# Designing a minibinder against a cyanobacterial nucleotidyltransferase domain protein

The target was the polymerase beta nucleotidyltransferase domain-containing protein from Cyanophyceae.

Target sequence, possibly one domain of the full protein: MNNFQQFQSNSAQKPITNFPHSQLATYRETAKTNLQKSQIQRAQRREKAWQLVEVATSLLKEKFRATKVMVFGSLLEQDRFNLWSDIDIAAWGISPEDTFQAIGEVRELDETIEINLVDVETCQSELLENILLKGKVM

Starting binder sequence: DEEREALLERLRQLVQAAISMAPNADPDPVREFARHARAFLERLLRSGDAMLRHKAERALSFLEDIFRLYRRYQRARDDDDDD

A model of the two together, with the target as the first chain:
Amino acid sequence: MNNFQQFQSNSAQKPITNFPHSQLATYRETAKTNLQKSQIQRAQRREKAWQLVEVATSLLKEKFRATKVMVFGSLLEQDRFNLWSDIDIAAWGISPEDTFQAIGEVRELDETIEINLVDVETCQSELLENILLKGKVM
Amino acid sequence: DEEREALLERLRQLVQAAISMAPNADPDPVREFARHARAFLERLLRSGDAMLRHKAERALSFLEDIFRLYRRYQRARDDDDDD
């Protein structure tokens, strides 16, 4: 008699059983449903993030007189914008006395997705080079 | 999960406080705030929770940008005092 069959159906390590196949199927369905929920949530968050970018761009250009706005970071990489990712925005031309207000107002646009405004006139040159190389002009 | 969300909320409030205070704050309060913020962030950087570590790394980098901007703002104020 082949112990492999009992091992598969009966043991605590795997072949536990006639232990309910319906319970194993339920676990697999729950895991599959949770993955689908996560994929939907990430897609919805990414879509919301792009809508926030549009709002932030208008705010920066119209109220704060930014001469150029770029998006950079994980939002530009479809597989890297997840449920905890920030929106990264760079701006040119905001006057020094308004820059903190601009940072604050952009960050207040949403309570759940953090928006990091970088003033390129004060940021590190390595970051600016990366923004110019990989960023998207808005 | 509830502890994670509380720490994330406290982190968010810390960053918002930095943004709100910096334009008008004297250097000593900013230094005290930075010391306080660094201690909290370093605690989160040692967390076993990868999300907390990531958020702390992002917040630290952002706060460094805030302090760099603050110093530039202070220089602009000093130059305007000569006028």
């Amino acid at each position: 008699m082949n112990n492999f069959q009992q091992f598969q159906s009966n043991s605590a390590q795997k072949p536990i059983t006639n232990f309910p196949h319906s319970q194993l199927a339920t676990y697999r369905e729950t895991a599959k449903t949770n993955l689908q929920k996560s994929q939907i949530q990430r897609a919805q968050r990414r879509e919301k993030a792009w809508q926030l970018v549009e709002v932030a761009t208008s705010l920066l250009k119209e109220k704060f007189r930014a001469t150029k706005v770029m998006v950079f970071g994980s939002l530009l990489e479809q597989d890297r914008f997840n449920l905890w990712s920030d929106i990264d925005i760079a701006a040119w031309g905001i006057s020094p006395e308004d820059t903190f207000q601009a940072i604050g107002e952009v960050r207040e646009l949403d309570e759940t997705i953090e928006i990091n405004l970088v003033d390129v006139e004060t940021c590190q040159s390595e970051l600016l080079e990366n923004i110019l190389l990989k960023g998207k002009v808005m | 999960d509830e502890e994670r969300e509380a720490l994330l909320e406290r982190l968010r409030q810390l960053v918002q406080a930095a943004i709100s205070m910096a334009p008008n704050a004297d250097p000593d309060p900013v230094r005290e705030f930075a010391r306080h913020a660094r201690a909290f962030l370093e605690r989160l950087l040692r967390s076993g929770d990868a999300m907390l570590r990531h958020k702390a790394e992002r917040a630290l980098s952002f706060l460094e940008d805030i302090f760099r901007l603050y110093r530039r703002y202070q220089r602009a104020r000093d130059d305007d005092d000569d006028d």

All structures and binding changes described here came from a computational model that predicted and judged each interface, and none was measured.

Variant 1. Swapping R to K at position 58 and R to E at position 72, both in the binder's third helix, sharply reduced predicted binding. R58 had formed salt bridges with target D86 and D88, while R72 had hydrogen-bonded to the backbone of target E121 and rested against T122. The variant could not be placed reliably. Lysine may have bridged the two aspartates less well, or the new glutamate may have repelled E121.

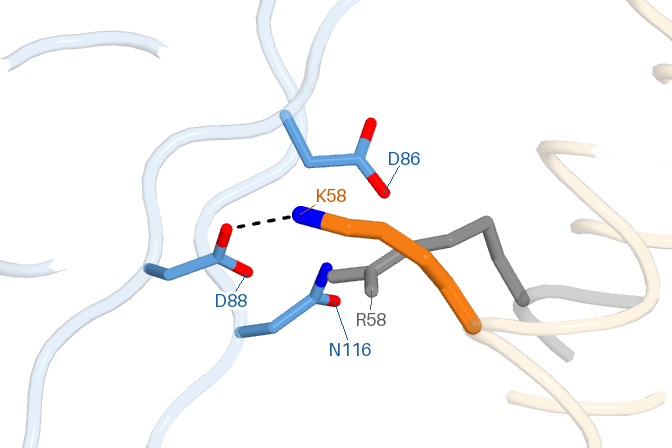
R to K at binder position 58, with the old side chain in gray, the new one in orange and target D86, D88 and N116 in blue. Each close-up shows one of several predicted models, with close polar atoms joined by dashes; the text follows the consensus of the predictions, so the two can differ.

Variant 2. With A to V at position 22 and K to I at position 55, the design ranked far worse than the starting sequence, which remained the incumbent. A22, in the first helix, had touched target F100. K55, in the third, had paired with target D86 and E114, lain against W84 and hydrogen-bonded to its backbone. No convincing complex emerged, plausibly because isoleucine cannot supply those polar links, though valine may also have crowded F100.

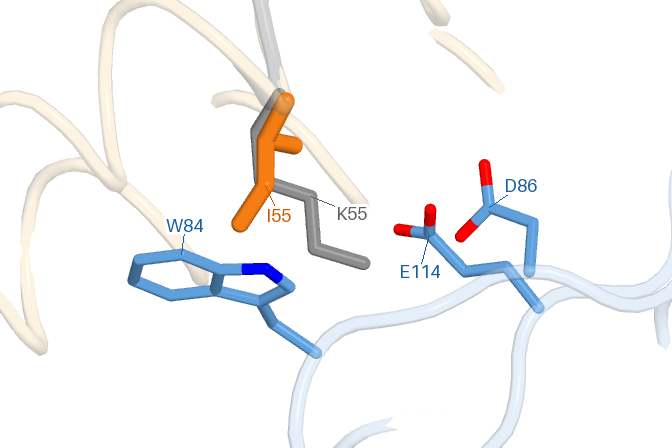
K to I at position 55, overlaid on the earlier pose with target W84, D86 and E114.

Variant 3. The predicted effect of P to W at position 23 and A to V at position 50 was strongly negative. The binder's loop residue P23 had leaned on target F100, and A50 in the third helix had only grazed target W84. Both swaps added bulk, but the model found no dependable arrangement to show whether either was too large.

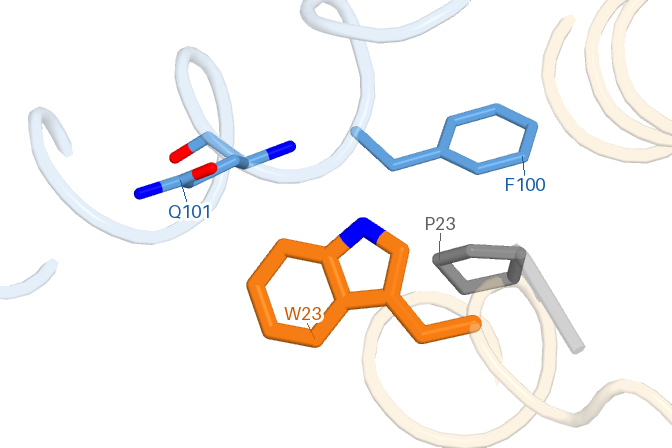
P to W at position 23, beside target F100 and Q101.

Variant 4. A single swap, L to K at position 69, made the modelled interface deteriorate badly. From the third helix, the leucine had nestled against target T99, F100 and T122. With lysine the binder shifted, and the new side chain met F100, I103, D119 and T122, hydrogen-bonding to the last. That bond probably could not repay the cost of putting a charge in a largely nonpolar patch.

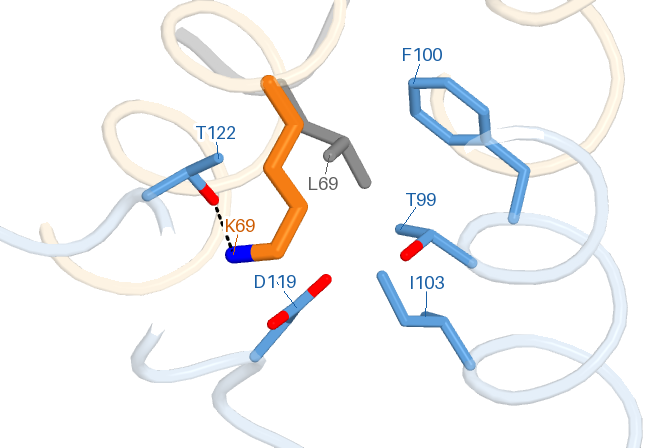
L to K at position 69, among target T99, F100, I103, D119 and T122.

Variant 5. Changing K to E at position 55 left the design much less likely to bind, by the model. A negative charge replaced the lysine that had paired with target D86 and E114, and the binder no longer had a clear position. Turning attraction into repulsion was the likely cause.

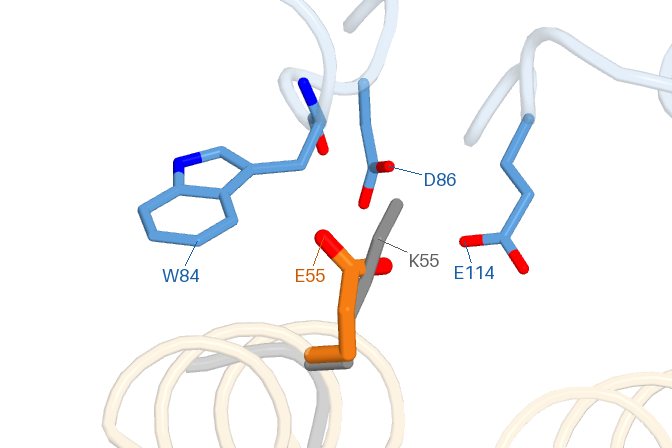
K to E at position 55, superimposed on the earlier pose with target W84, D86 and E114.

Variant 6. Swapping R to I at position 72 improved predicted binding, and this variant became the incumbent. Isoleucine gave up the hydrogen bond to target E121 but stayed against T122, while binder R68 gained a hydrogen bond to the T122 backbone. A compact nonpolar side chain may have let this end of the helix settle better. The gain came even though binder K55 now sat near the similarly charged target R45.

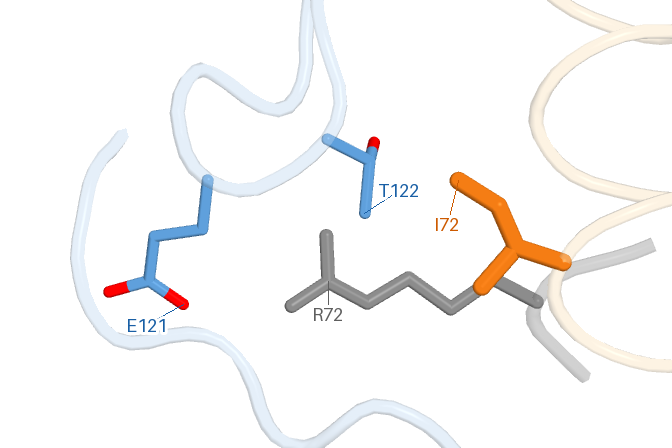
R to I at position 72, next to target E121 and T122.

Variant 7. Combining M to Y at position 51 with F to A at position 62 gave a design that ranked far worse. In the third helix, M51 had touched target W84, and F62 had fitted against target I103, R107 and N116. The predicted placement became uncertain. Removing the ring probably left a hollow in the middle of the interface, although the tyrosine could have contributed.

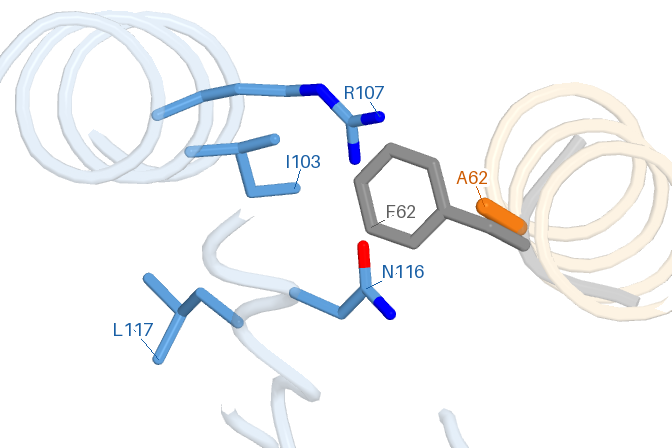
F to A at position 62, overlaid on the earlier pose with target I103, R107, N116 and L117.

Variant 8. The swaps Q to R at position 16 and M to Q at position 51 had a positive predicted effect, and both were carried forward. In the first helix, Q16 had only brushed target R107 and E108, whereas the longer, positive arginine made a salt bridge with E108. Q51 kept methionine's contact with target W84, and binder K55 eased away from target R45 and lost its packing against W84. The salt bridge was an appealing explanation, but neither swap was tested alone.

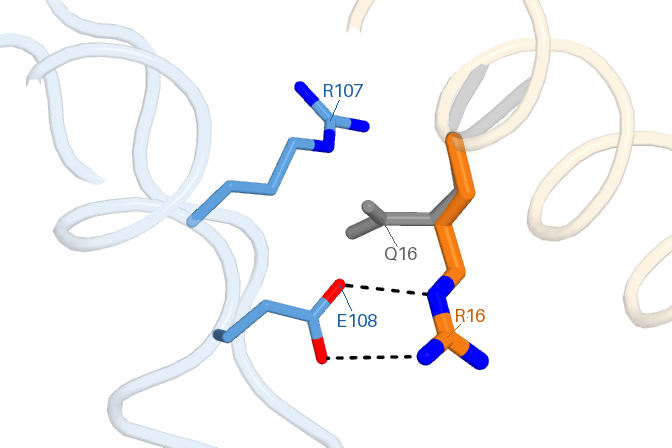
Q to R at position 16, with target R107 and E108.

Variant 9. After D to S at position 1, predicted binding was essentially unchanged, and the incumbent stayed. Neither residue at the binder's tip made lasting contact with the target. Binder K55 moved back against target W84 and near R45, with no evident net effect.

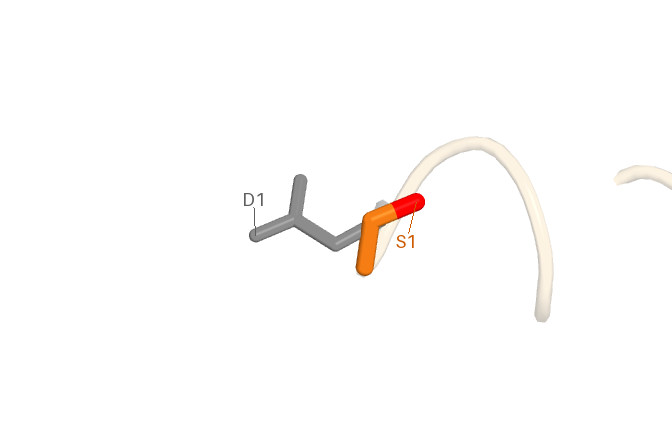
D to S at position 1, with no target residue close enough to draw.

Variant 10. Swapping R to F at position 77, late in the third helix, reduced predicted binding. Neither side chain engaged the target consistently, and the only new contact was binder K55 lying against target W84. The contacts did not explain this loss.

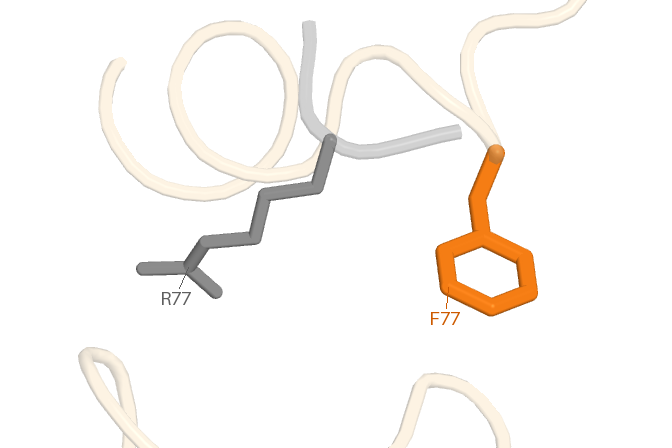
R to F at position 77, with the old binder overlaid on the new pose and no target residue in drawing range.

Variant 11. With R to L at position 58 and Y to F at position 73, the modelled interface deteriorated severely. Leucine could not replace the salt bridges to target D86 and D88, and no trustworthy pose remained. Phenylalanine retained the ring that Y73, also in the third helix, had set against target P96 and F100. Position 58 was thus the likelier cause, in keeping with variant 1, though both tests included a second swap.

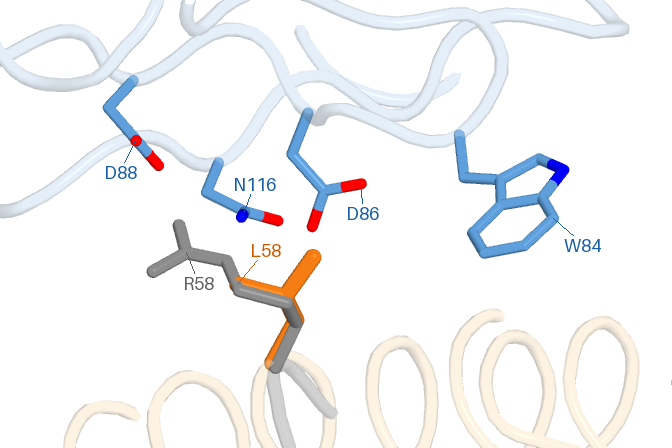
R to L at position 58, laid over the earlier pose with target W84, D86, D88 and N116.

Variant 12. Four swaps came together: R to K at position 12, D to N at position 65, L to A at position 69 and Y to R at position 70. The design ranked better and became the incumbent. In the first helix, K12 hydrogen-bonded to the backbone of target E111, a residue R12 had hardly reached. Binder R16 added a salt bridge to E111, and binder I19 reached target R107. In the third helix, A69 kept target F100 and T122 but lost T99, while position 65 still only skimmed target V118 and L127, as did position 70 with F100. The smaller alanine may have allowed a closer fit, but no single swap could be credited.

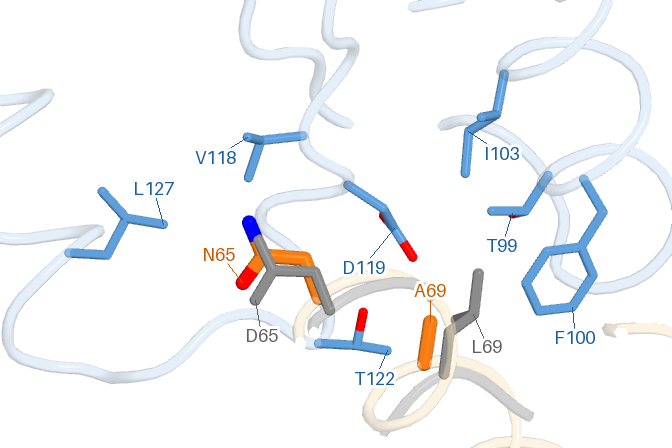
L to A at position 69 and D to N at position 65, with target residues including T99, F100, V118, T122 and L127.

Variant 13. Together, V to A at position 15, F to S at position 62, I to T at position 66 and Y to F at position 73 greatly reduced predicted binding. Binder V15, F62 and I66 had between them covered target F100, I103, R107 and N116, and Y73 in this incumbent hydrogen-bonded to target D119. The model could not settle on a complex, probably because the swaps removed both nonpolar surface and the tyrosine hydroxyl.

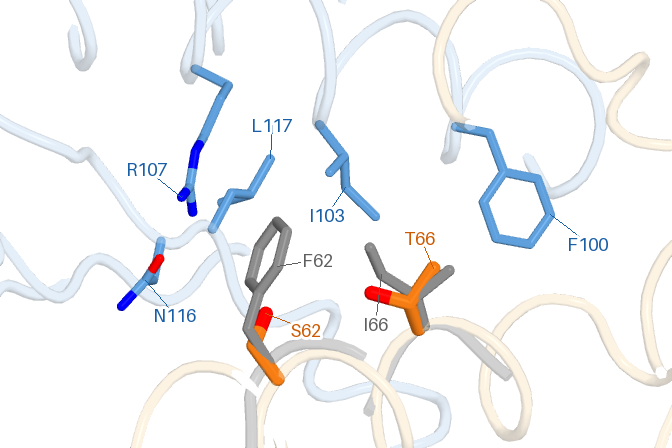
F to S at position 62 and I to T at position 66, overlaid on the earlier pose with target F100, I103, R107, N116 and L117.

Variant 14. The predicted effect of P to M at position 23 was about neutral, so proline stayed. Methionine lay against target F100 as proline had, and binder Y73 also picked up contact with that ring. This loop position apparently did not require proline's rigidity.

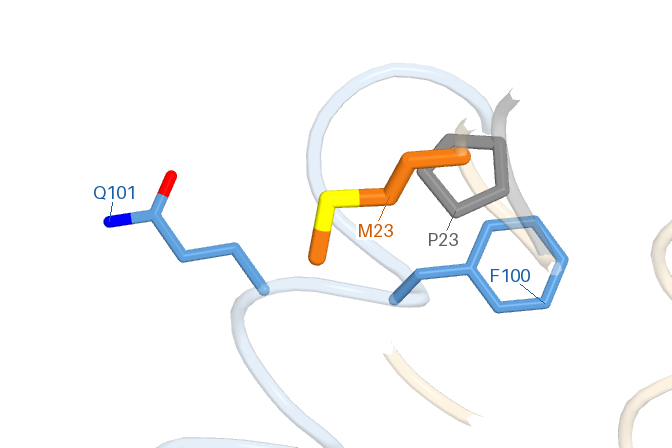
P to M at position 23, near target F100 and Q101.

Variant 15. On its own, R to L at position 68 made the design far less likely to bind, by the model. This third-helix arginine had hydrogen-bonded to the backbone of target T122 and stretched along C123 and Q124. Leucine, shorter and without a side-chain donor, made only glancing contact with T122 and Q124. The links from binder R16 to target E111 and binder I19 to target R107 also vanished, suggesting that R68 helped seat the whole binder.

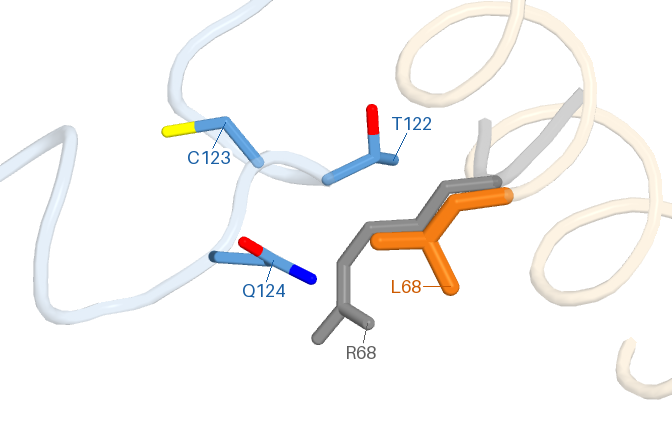
R to L at position 68, alongside target T122, C123 and Q124.

Variant 16. A design carrying I to L at position 19, K to N at position 55, F to M at position 62 and R to Y at position 68 ranked far worse. Binder I19 had fitted against target I103, G104 and R107. The swaps reshaped that side chain and removed K55's charge, F62's ring and R68's hydrogen-bonding tip. With no credible pose, the damage could not be divided among them.

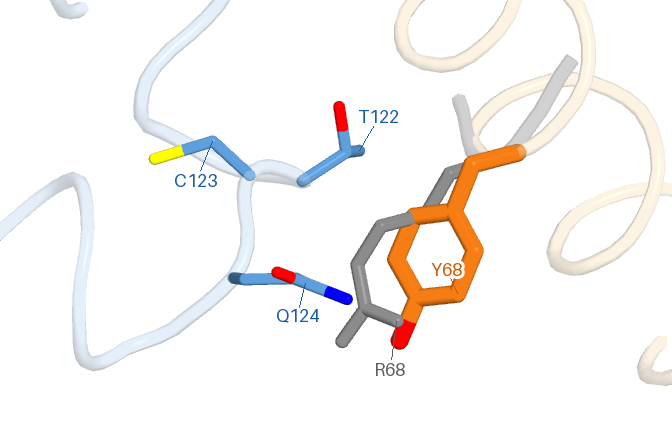
R to Y at position 68, superimposed on the earlier pose with target T122, C123 and Q124.

Variant 17. Swapping K to F at position 55 and Y to W at position 73 had a large negative predicted effect. Phenylalanine could not form lysine's salt bridges to target D86 and E114. Tryptophan lacked the hydroxyl that had bonded to target D119, and may have fitted poorly among P96, T99 and T122. Either change could explain why the binder's placement became doubtful.

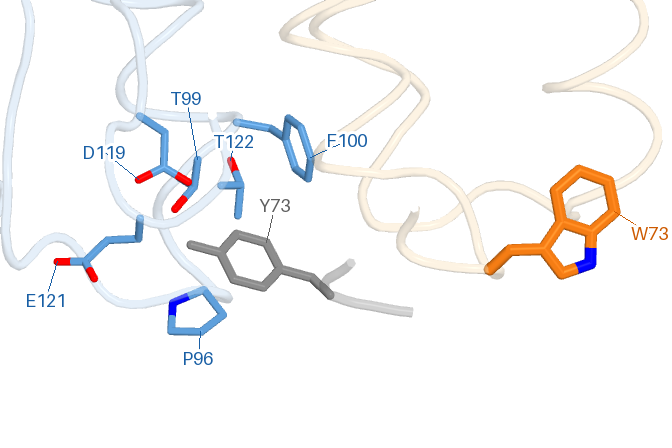
Y to W at position 73, laid over the earlier pose with target P96, T99, F100, D119, E121 and T122.

Variant 18. With P to V at position 23 and A to G at position 69, predicted binding was reduced. Valine preserved the contact with target F100, but glycine scarcely reached F100 or T122. Binder R70 and Y73 closed on F100 without making up the difference. Losing alanine's methyl group may have cost both packing and helix stability, although valine's share was unknown.

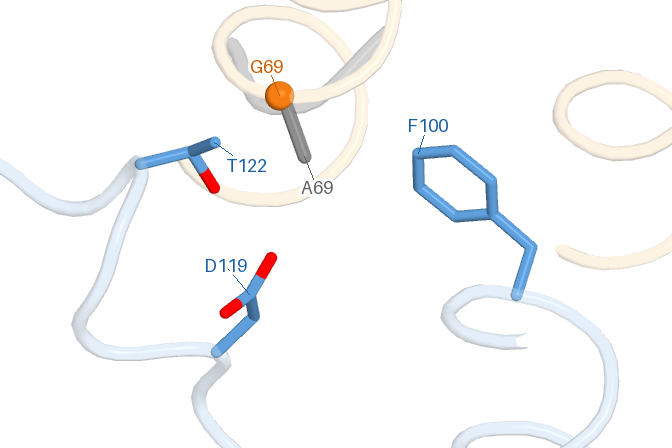
A to G at position 69, facing target F100, D119 and T122.

Variant 19. The pair Q to N at position 51 and H to L at position 54 ranked about level with the incumbent and was not kept. N51 still touched target W84, but L54 lost histidine's hydrogen bond to the W84 backbone and most of its packing. Binder K55 lost its bonds to target W84 and E114, along with its closeness to R45. New contacts may have compensated, as binder L8 met W84 and binder K12 formed a salt bridge with target E111.

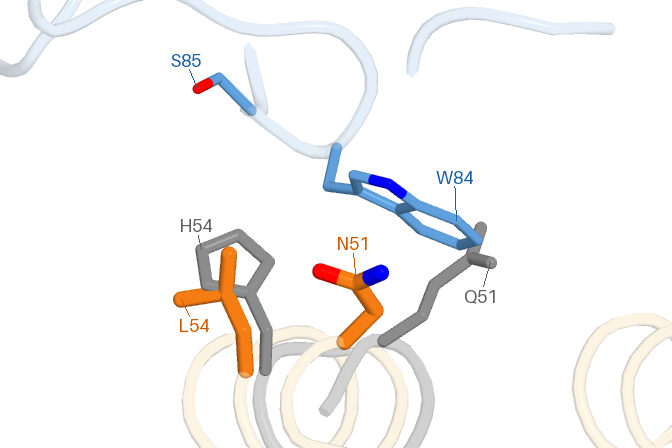
H to L at position 54 and Q to N at position 51, with target W84 and S85.

The best design overall was variant 12, which ranked far better than the start and had a confidently predicted interface. It combined its own four swaps with those of variants 6 and 8, giving binder residues K12, R16, Q51, N65, A69, R70 and I72.

Final binder sequence: DEEREALLERLKQLVRAAISMAPNADPDPVREFARHARAFLERLLRSGDAQLRHKAERALSFLENIFRARRIYQRARDDDDDD

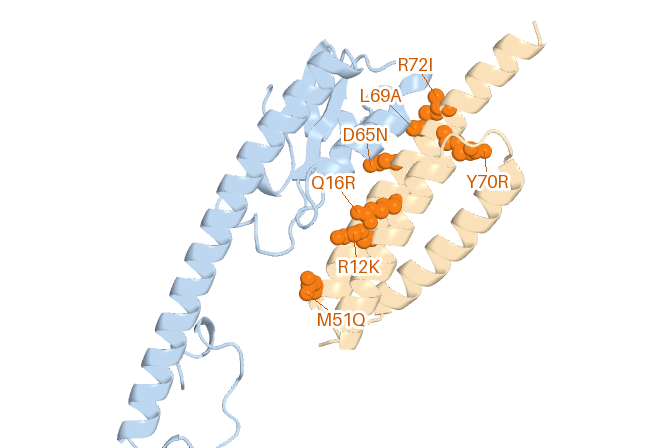
The whole final complex, with the target in pale blue, the binder in pale orange and side chains that differ from the start as orange spheres.

Against this target, the predictions favored a nonpolar center flanked by polar anchors. Binder V15, I19, A22, P23, F62 and I66 covered the target helix running through F100, I103 and R107. Every variant lacking the aromatic ring at position 62 fared much worse, though each carried other swaps. Position 69 suited a nonpolar side chain, with alanine in the best design, and position 72 did better with isoleucine than arginine.

On one flank, the model favored positive K55 and R58 on the binder facing target D86, D88 and E114, with binder K12 and R16 reaching the acidic stretch at target E108 and E111. On the other, it favored binder R68 bonding to the backbone of target T122, and the best design kept Y73 bonded to target D119. Binder positions 1, 23, 51 and 54 tolerated some substitutions. The clearest things to avoid, each tested alone, were a negative charge at position 55, leucine at 68 and lysine at 69. Phenylalanine at 77 carried a smaller, unexplained penalty, and combined swaps also argued against uncharged residues at 55, replacing R58, glycine at 69 and trimming the nonpolar center.